A minibinder against Neisseria excinuclease ABC subunit A

The target is excinuclease ABC subunit A from Neisseria, possibly a single domain of it. Its site spans strands, loops and helical surface, with many basic side chains and an accessible tryptophan.

Target sequence: MGEGRKINNKGKNEAYMCSASAALNSKEAHEVLNPAIKVSYGSTGNQTLVSRQVANAVRKTPDETCQRAFLSAVKRFQSSAVKQNAKSVRLVSYFDKQTKGGSEYECHIGTWNSRVVLKGSLH

Starting minibinder, 88 residues: PRYTFERFQELQYELNGPNMDGDYGFDLPKELVEEAFDYEDRAVDAFIRLGLLKPSEINKPISLERFEELMAALENGLAAEFEAYINQ

Structure prediction before any mutation:
Amino acid sequence: MGEGRKINNKGKNEAYMCSASAALNSKEAHEVLNPAIKVSYGSTGNQTLVSRQVANAVRKTPDETCQRAFLSAVKRFQSSAVKQNAKSVRLVSYFDKQTKGGSEYECHIGTWNSRVVLKGSLH
Amino acid sequence: PRYTFERFQELQYELNGPNMDGDYGFDLPKELVEEAFDYEDRAVDAFIRLGLLKPSEINKPISLERFEELMAALENGLAAEFEAYINQ
Repeated sequence: MGEGRKINNKGKNEAYMCSASAALNSKEAHEVLNPAIKVSYGSTGNQTLVSRQVANAVRKTPDETCQRAFLSAVKRFQSSAVKQNAKSVRLVSYFDKQTKGGSEYECHIGTWNSRVVLKGSLH
Repeated sequence: PRYTFERFQELQYELNGPNMDGDYGFDLPKELVEEAFDYEDRAVDAFIRLGLLKPSEINKPISLERFEELMAALENGLAAEFEAYINQ
């Protein structure tokens, strides 16, 4: 997994921009994600949903807790896709209601929780 | 009191995934997430006031050993003072 880069954050918690491709190509992703639902990261379609995910940070590195939260959000969108008979999902970072396309996701890390927010569309 | 040690303990052990993060893709209700983060912010300040956390330990994950030390300290006599601090 590539290391996230720390960014300035208006809040008190540390915020990181992390590689979506590193997370999606990780061993954890291969074990957890549904291979039948294609995941595209960087842009969405018109009708979107939002997933807010929290992961336990205790005994994890920053990379581990952020990736856990990110993949949980991806899995949430894949589950929605299955229920709606969609075949793919398109995702972007959406922390603080700010759409950030491109190849990174935003992760905020507290003492024992991390947070990732994604916006996505089903196709 | 508005914030209790019992509720803090519940949120840390049961709702934030003490043995795990739970199943992938589980969305928590927004109000529960907001409550958990409010407790976390208050707890960090209270632990600092009690001298159990250093400012250098916030804003990053703690080890399981440190987490267990903090919870044990509360259970071994500091719960009432902790509860008073989280309500300030």

Initially, the binder's first two helices surround target Trp112, while aspartates in the loop between them pair with target Lys60, Arg68 and Arg76. All structures and binding outcomes here are computed predictions, not laboratory measurements. Each trial mutates the template, meaning the best design so far, and is compared with it. Residues belong to the binder unless marked as the target's.

Trial 1 changes Asp27 to Glu and Lys60 to Met, both in loops. Asp27 bonds to target Ser51, Gln53 and Arg76, while Lys60 only grazes the surface. The pair is predicted to be neutral, and the template stays. Glu27 keeps the hydrogen bonds but trades the salt bridge for a bond to the backbone of target Arg52, perhaps an even exchange.

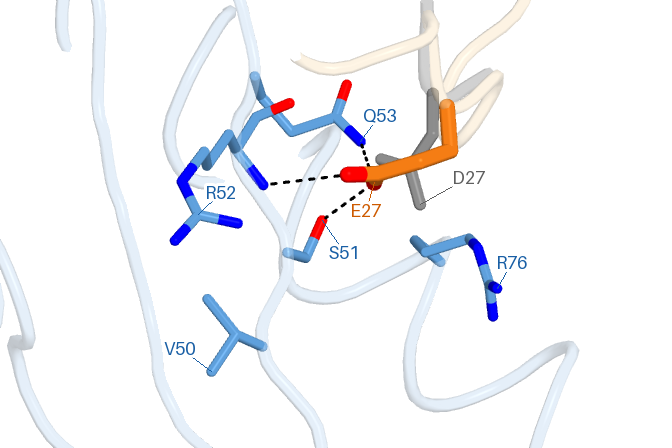
Asp27 to Glu, with the old side chain gray, the new one orange, and target residues including Ser51, Gln53 and Arg76 blue. Dashes in these pictures mark polar contacts in a single prediction; the text goes by what most predictions agree on, which may be fewer bonds.

Trial 2 changes Asn59 to Arg, at a loop position resting on target Asn13 and Glu14. The predicted effect is positive, and this becomes the template. Arginine forms a salt bridge with target Glu14 and lies against target Ile109, so both charge and reach probably help.

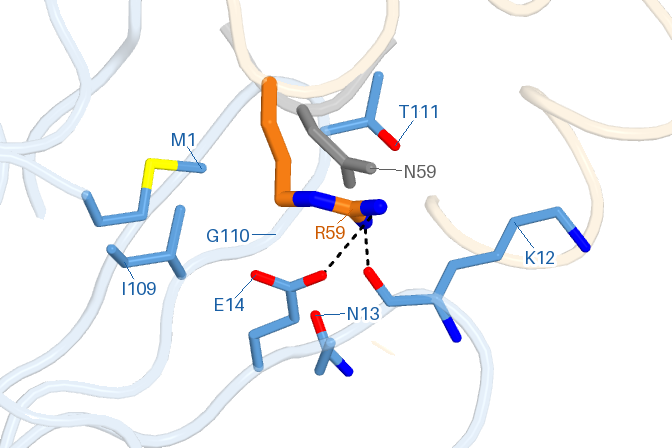
Asn59 to Arg near target Glu14 and Ile109, with the old binder overlaid on the new pose.

Trial 3 combines Phe26 to Glu, Phe47 to Met and Ile58 to Val. Phe26 makes little contact, Phe47 in helix 2 meets target Trp112, and Ile58 meets target Thr111. The calculation shows no clear preference, leaving the template unchanged. Met47 and Val58 keep the same partners, suggesting some tolerance among hydrophobic side chains.

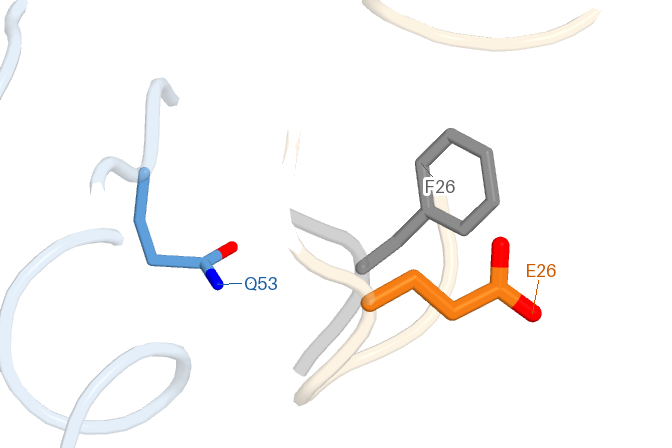
Phe26 to Glu beside target Gln53.

Trial 4 changes Phe8 to Val in helix 1 and Glu40 to Gln in helix 2. Both original residues touch target Trp112, and Glu40 also hydrogen-bonds to the backbone around it. The pair is favored by the calculation and carried forward. Val8 loses contact, whereas Gln40 keeps those bonds and adds one to target Asn13. An amide's ability to both donate and accept hydrogen bonds may help, though neither mutation is isolated.

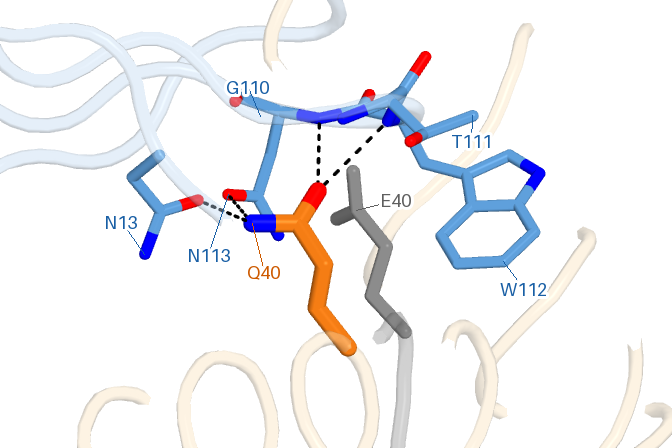
Glu40 to Gln among target Asn13, Trp112 and Asn113.

Trial 5 makes Gln12 to Val and Ser63 to Met. Gln12, in helix 1, hydrogen-bonds to target Trp112; Ser63 skims target Val58 and Arg59. The predicted effect is strongly negative, and both are discarded. No reliable pose emerges, so contacts cannot explain the loss.

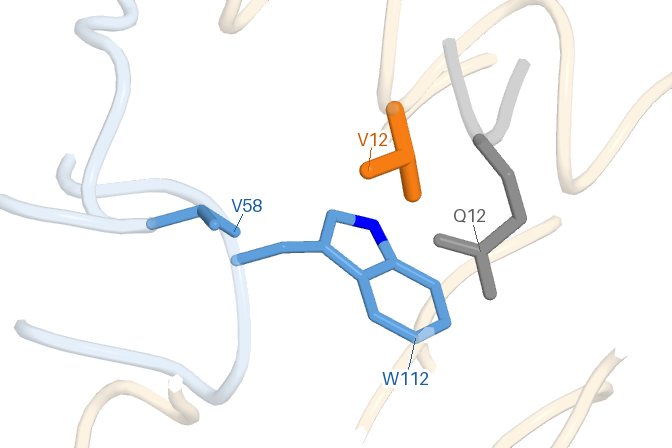
Gln12 to Val with target Val58 and Trp112.

Trial 6 alters two loops, with Gly25 to Ser and Ile62 to Leu. The Gly25 backbone bonds to target Ser72, while Ile62 touches target Val58 and pairs with the backbone of target Arg59 and Thr111. The variant is disfavored and dropped. Ser25 adds hydrogen bonds, but Leu62 loses target Val58 and Arg59, possibly because its different branching fits less well.

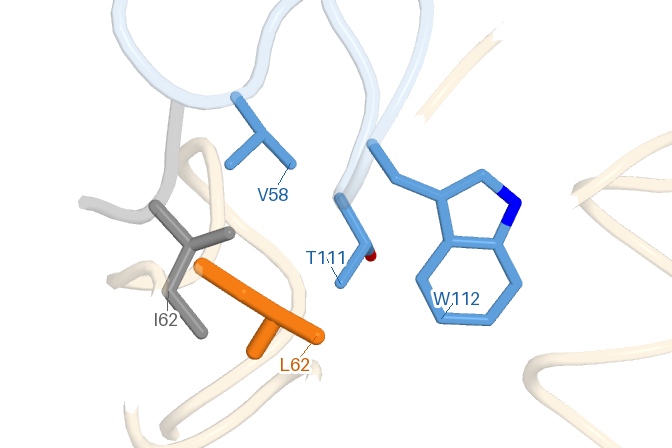
Ile62 to Leu near target Val58, Thr111 and Trp112.

Trial 7 combines Gly25 to Pro, Gln40 to Glu and Arg59 to Lys. Their respective target partners include Ser72, Asn13 and Glu14. The set is predicted to be deleterious, so the template stands. Glu40 exchanges target Asn13 for a salt bridge with target Arg115, while Pro25 and Lys59 hardly engage. Lysine may be unable to reproduce arginine's spread of hydrogen bonds to the target backbone, although any of the mutations could contribute.

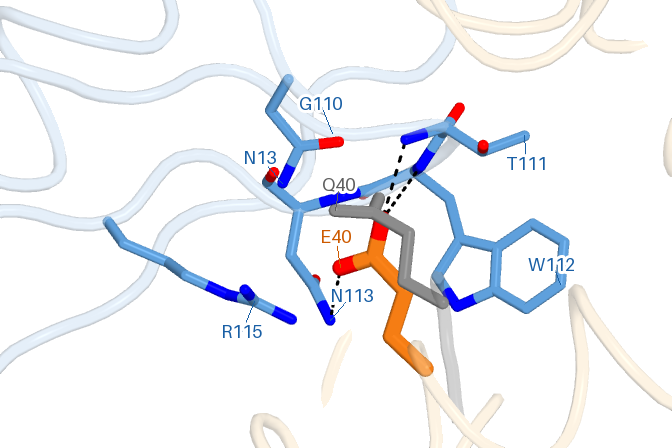
Gln40 to Glu with target Asn13, Trp112 and Arg115.

Trial 8 changes Tyr24 to Glu and Phe26 to Ser in the first loop. Tyr24 covers a target patch including Glu28, Val32, Arg68 and Leu71; Phe26 is peripheral. The calculation strongly disfavors the pair, which is not kept. The binder cannot be placed with confidence, perhaps because removing both rings leaves nothing to cover that patch.

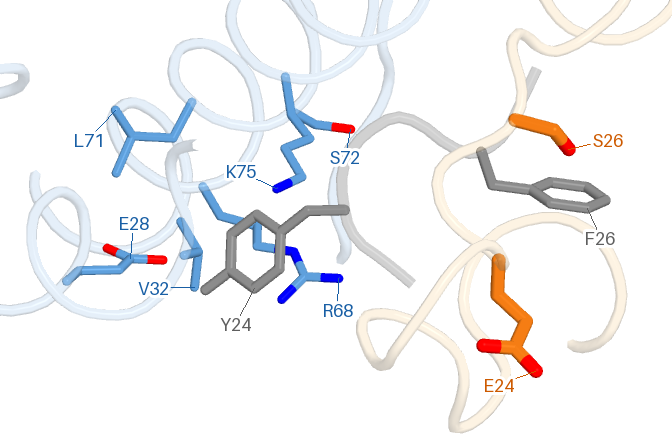
Tyr24 to Glu and Phe26 to Ser, overlaid on the earlier pose near target Glu28, Val32, Arg68 and Leu71.

Trial 9 makes Tyr24 to Gln and Phe67 to Tyr. Tyr24 occupies the same patch, and Phe67 in helix 3 touches target Val58 and Trp112. The pair is predicted to be beneficial and enters the template. Neither new side chain makes much contact, but Phe26 moves onto the patch, apparently substituting for Tyr24. Why this yields a net gain is unclear.

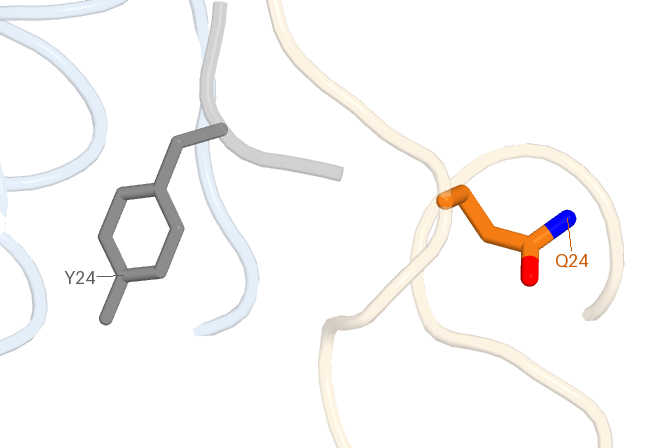
Tyr24 to Gln, with the old binder overlaid on the new pose.

Trial 10 changes Phe37 to Tyr, where helix 2 lies against target Arg52, Val54 and Arg115. The predicted effect is neutral, and the template keeps Phe37. Tyrosine has the same partners, so its hydroxyl seems to add little.

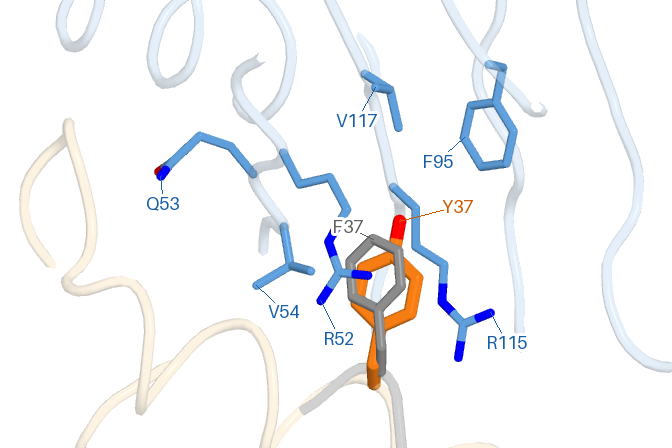
Phe37 to Tyr among target Arg52, Val54 and Arg115.

Trial 11 pairs Phe37 to Asp, at that same surface, with Ile58 to His. Ile58 now touches target Lys12 and bonds through its backbone to target Thr111. The pair is predicted to be highly deleterious and is set aside. Asp37 forms salt bridges with target Arg52 and Arg115 but loses the ring's packing, and His58 leaves target Lys12. Charge pairing apparently cannot replace the lost nonpolar contact.

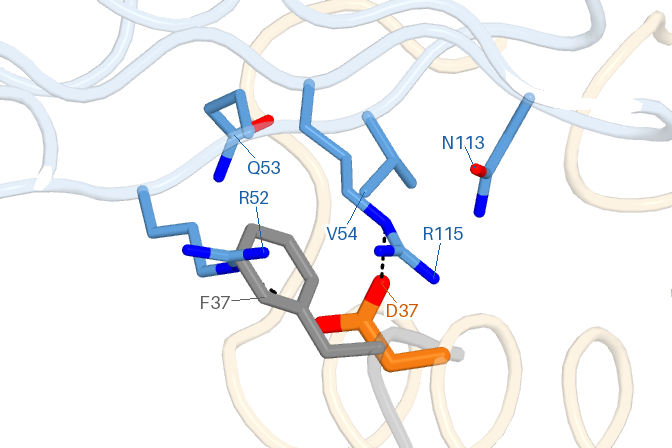
Phe37 to Asp with target Arg52, Val54 and Arg115.

Trial 12 makes Phe26 to Ser and Gln40 to Thr. Phe26 covers the patch around target Leu71, and Gln40 rests on target Trp112 and Asn113. The predicted effect is negative, and neither is retained. Ser26 leaves most of the patch, while Thr40 bonds to target Asn113 but loses the tryptophan. Both side chains may be too short.

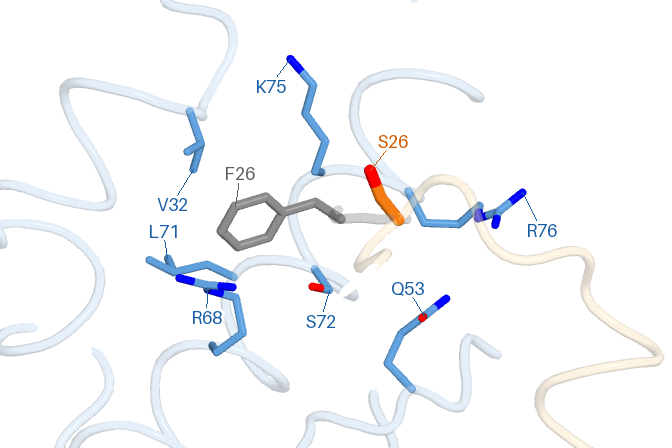
Phe26 to Ser near target Val32, Leu71 and Ser72.

Trial 13 reverts Gln40 to Glu and Arg59 to Asn. Gln40 adjoins target Trp112, while Arg59 pairs with target Glu14 and bonds to the nearby backbone. The calculation disfavors the reversions, and the template holds. Glu40 remains well connected, but Asn59 merely touches target Glu14, consistent with the advantage of arginine in trial 2.

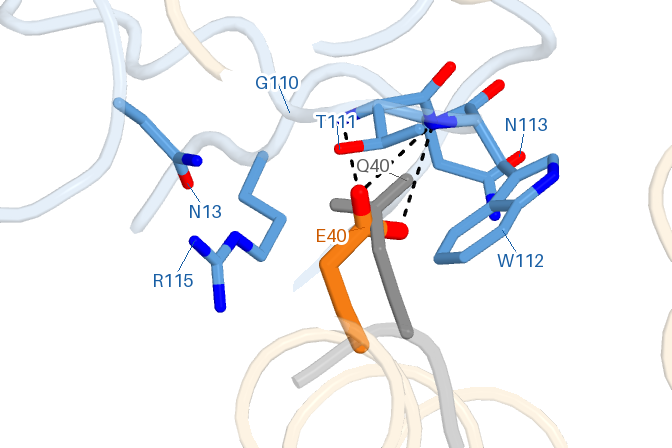
Gln40 to Glu beside target Thr111, Trp112 and Asn113.

Trial 14 combines three helical mutations: Val8 to Phe, Lys30 to Glu and Val44 to Ala. Val8 has no stable partner, Lys30 brushes target Arg76, and Val44 contacts target Lys12 and Trp112. The predicted effect is positive, giving a new template. The pose shifts: Phe8 regains target Trp112, Glu30 pairs with target Arg52, Ala44 meets target Thr111, and Phe26 leaves its patch. Aromatic packing and better charge matching may share the credit.

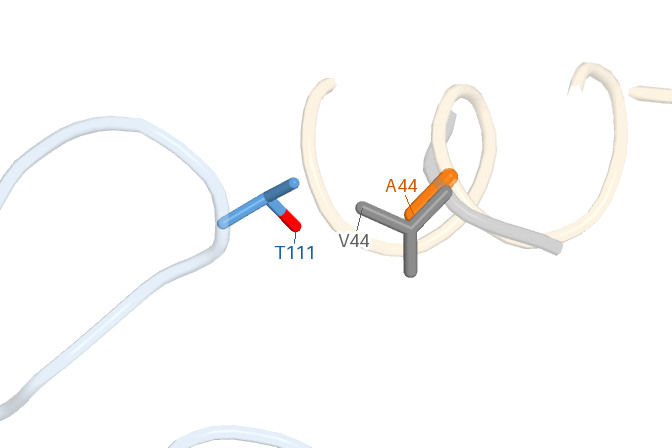
Val44 to Ala beside target Thr111, with the old binder overlaid on the new pose.

Trial 15 changes Gly25 to Asp, where the backbone now bonds to target Gln53. The mutation is predicted to be neutral and is not adopted. The backbone bonds to target Arg76 instead, and the carboxylate finds no salt bridge, which may explain the lack of gain.

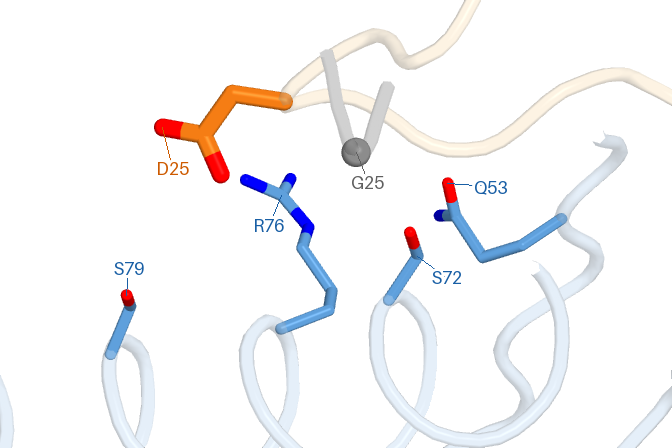
Gly25 to Asp near target Gln53 and Arg76.

Trial 16 makes Met20 to Gly and Phe26 to Tyr in the first loop. Met20 lies on target Asn56 and Val58, while Phe26 is again marginal. The pair is strongly disfavored and discarded. Gly20 gives up the methionine's packing and backbone hydrogen bond, and Tyr26 remains peripheral. Lost contact and a more flexible loop are plausible causes.

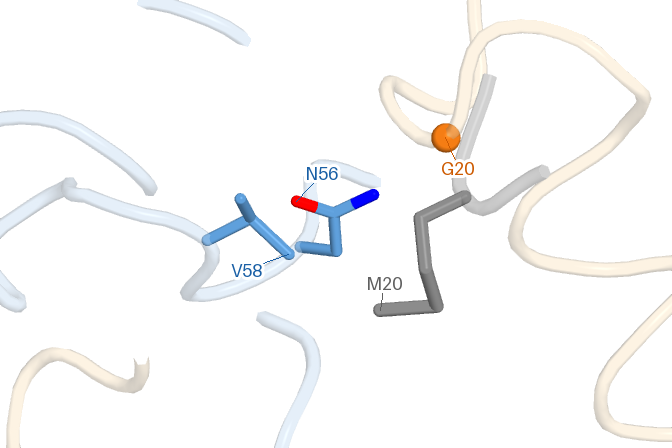
Met20 to Gly with target Asn56 and Val58.

Trial 17 changes Leu15 to Asn and Asp23 to Phe. Leu15, in helix 1, touches target Val54 and Asn113; Asp23 forms salt bridges with target Lys60 and Arg68. The predicted effect is strongly negative, so the template remains. In a shifted pose, Asn15 meets target Asn56 and Phe23 covers the patch around target Leu71. That coverage probably fails to repay the lost salt bridges and leucine packing.

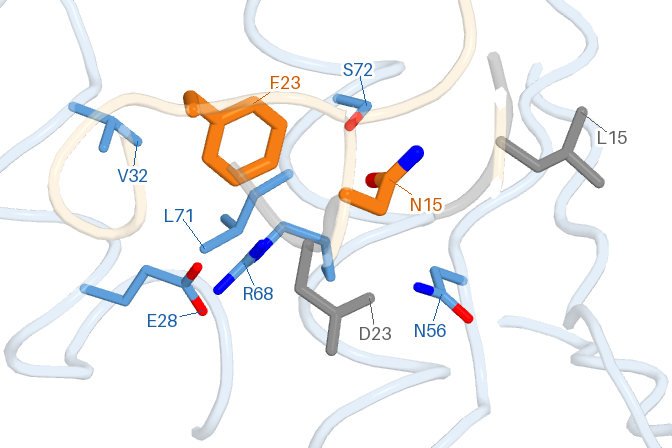
Asp23 to Phe and Leu15 to Asn near target Asn56, Arg68 and Leu71, with the old binder overlaid on the new pose.

The best design comes from trial 14. The calculation favors it greatly over the start and models its interface confidently. It carries Gln24, Glu30, Gln40, Ala44, Arg59 and Tyr67, with Phe8 restored.

Final sequence: PRYTFERFQELQYELNGPNMDGDQGFDLPEELVEEAFDYQDRAADAFIRLGLLKPSEIRKPISLERYEELMAALENGLAAEFEAYINQ

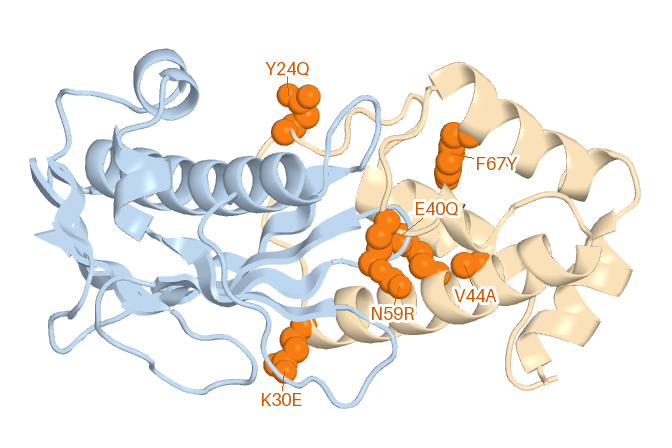
The final complex, with the target pale blue, the binder pale orange, and side chains that differ from the start as orange spheres.

The predictions favor a binder that encloses target Trp112 with largely hydrophobic side chains, here Phe8, Ala43, Phe47, Ile62 and Tyr67, while Gln40 hydrogen-bonds to the adjacent target backbone. They also favor Phe or Tyr at position 37, and nonpolar residues at 15 and 20 against target Val54 and Val58. Around this core, charges are complementary: Asp23, Asp27 and Glu30 face basic target residues, and Arg59, the only gain isolated by a single mutation, pairs with target Glu14.

The calculation disfavors designs that strip both rings from positions 24 and 26, replace Arg59 with Lys or Asn, put Leu at 62, or exchange the packing at 15, 20 or 37 for small or polar residues, even when salt bridges result. These cautions all come from combined mutations, so each position's share remains an inference.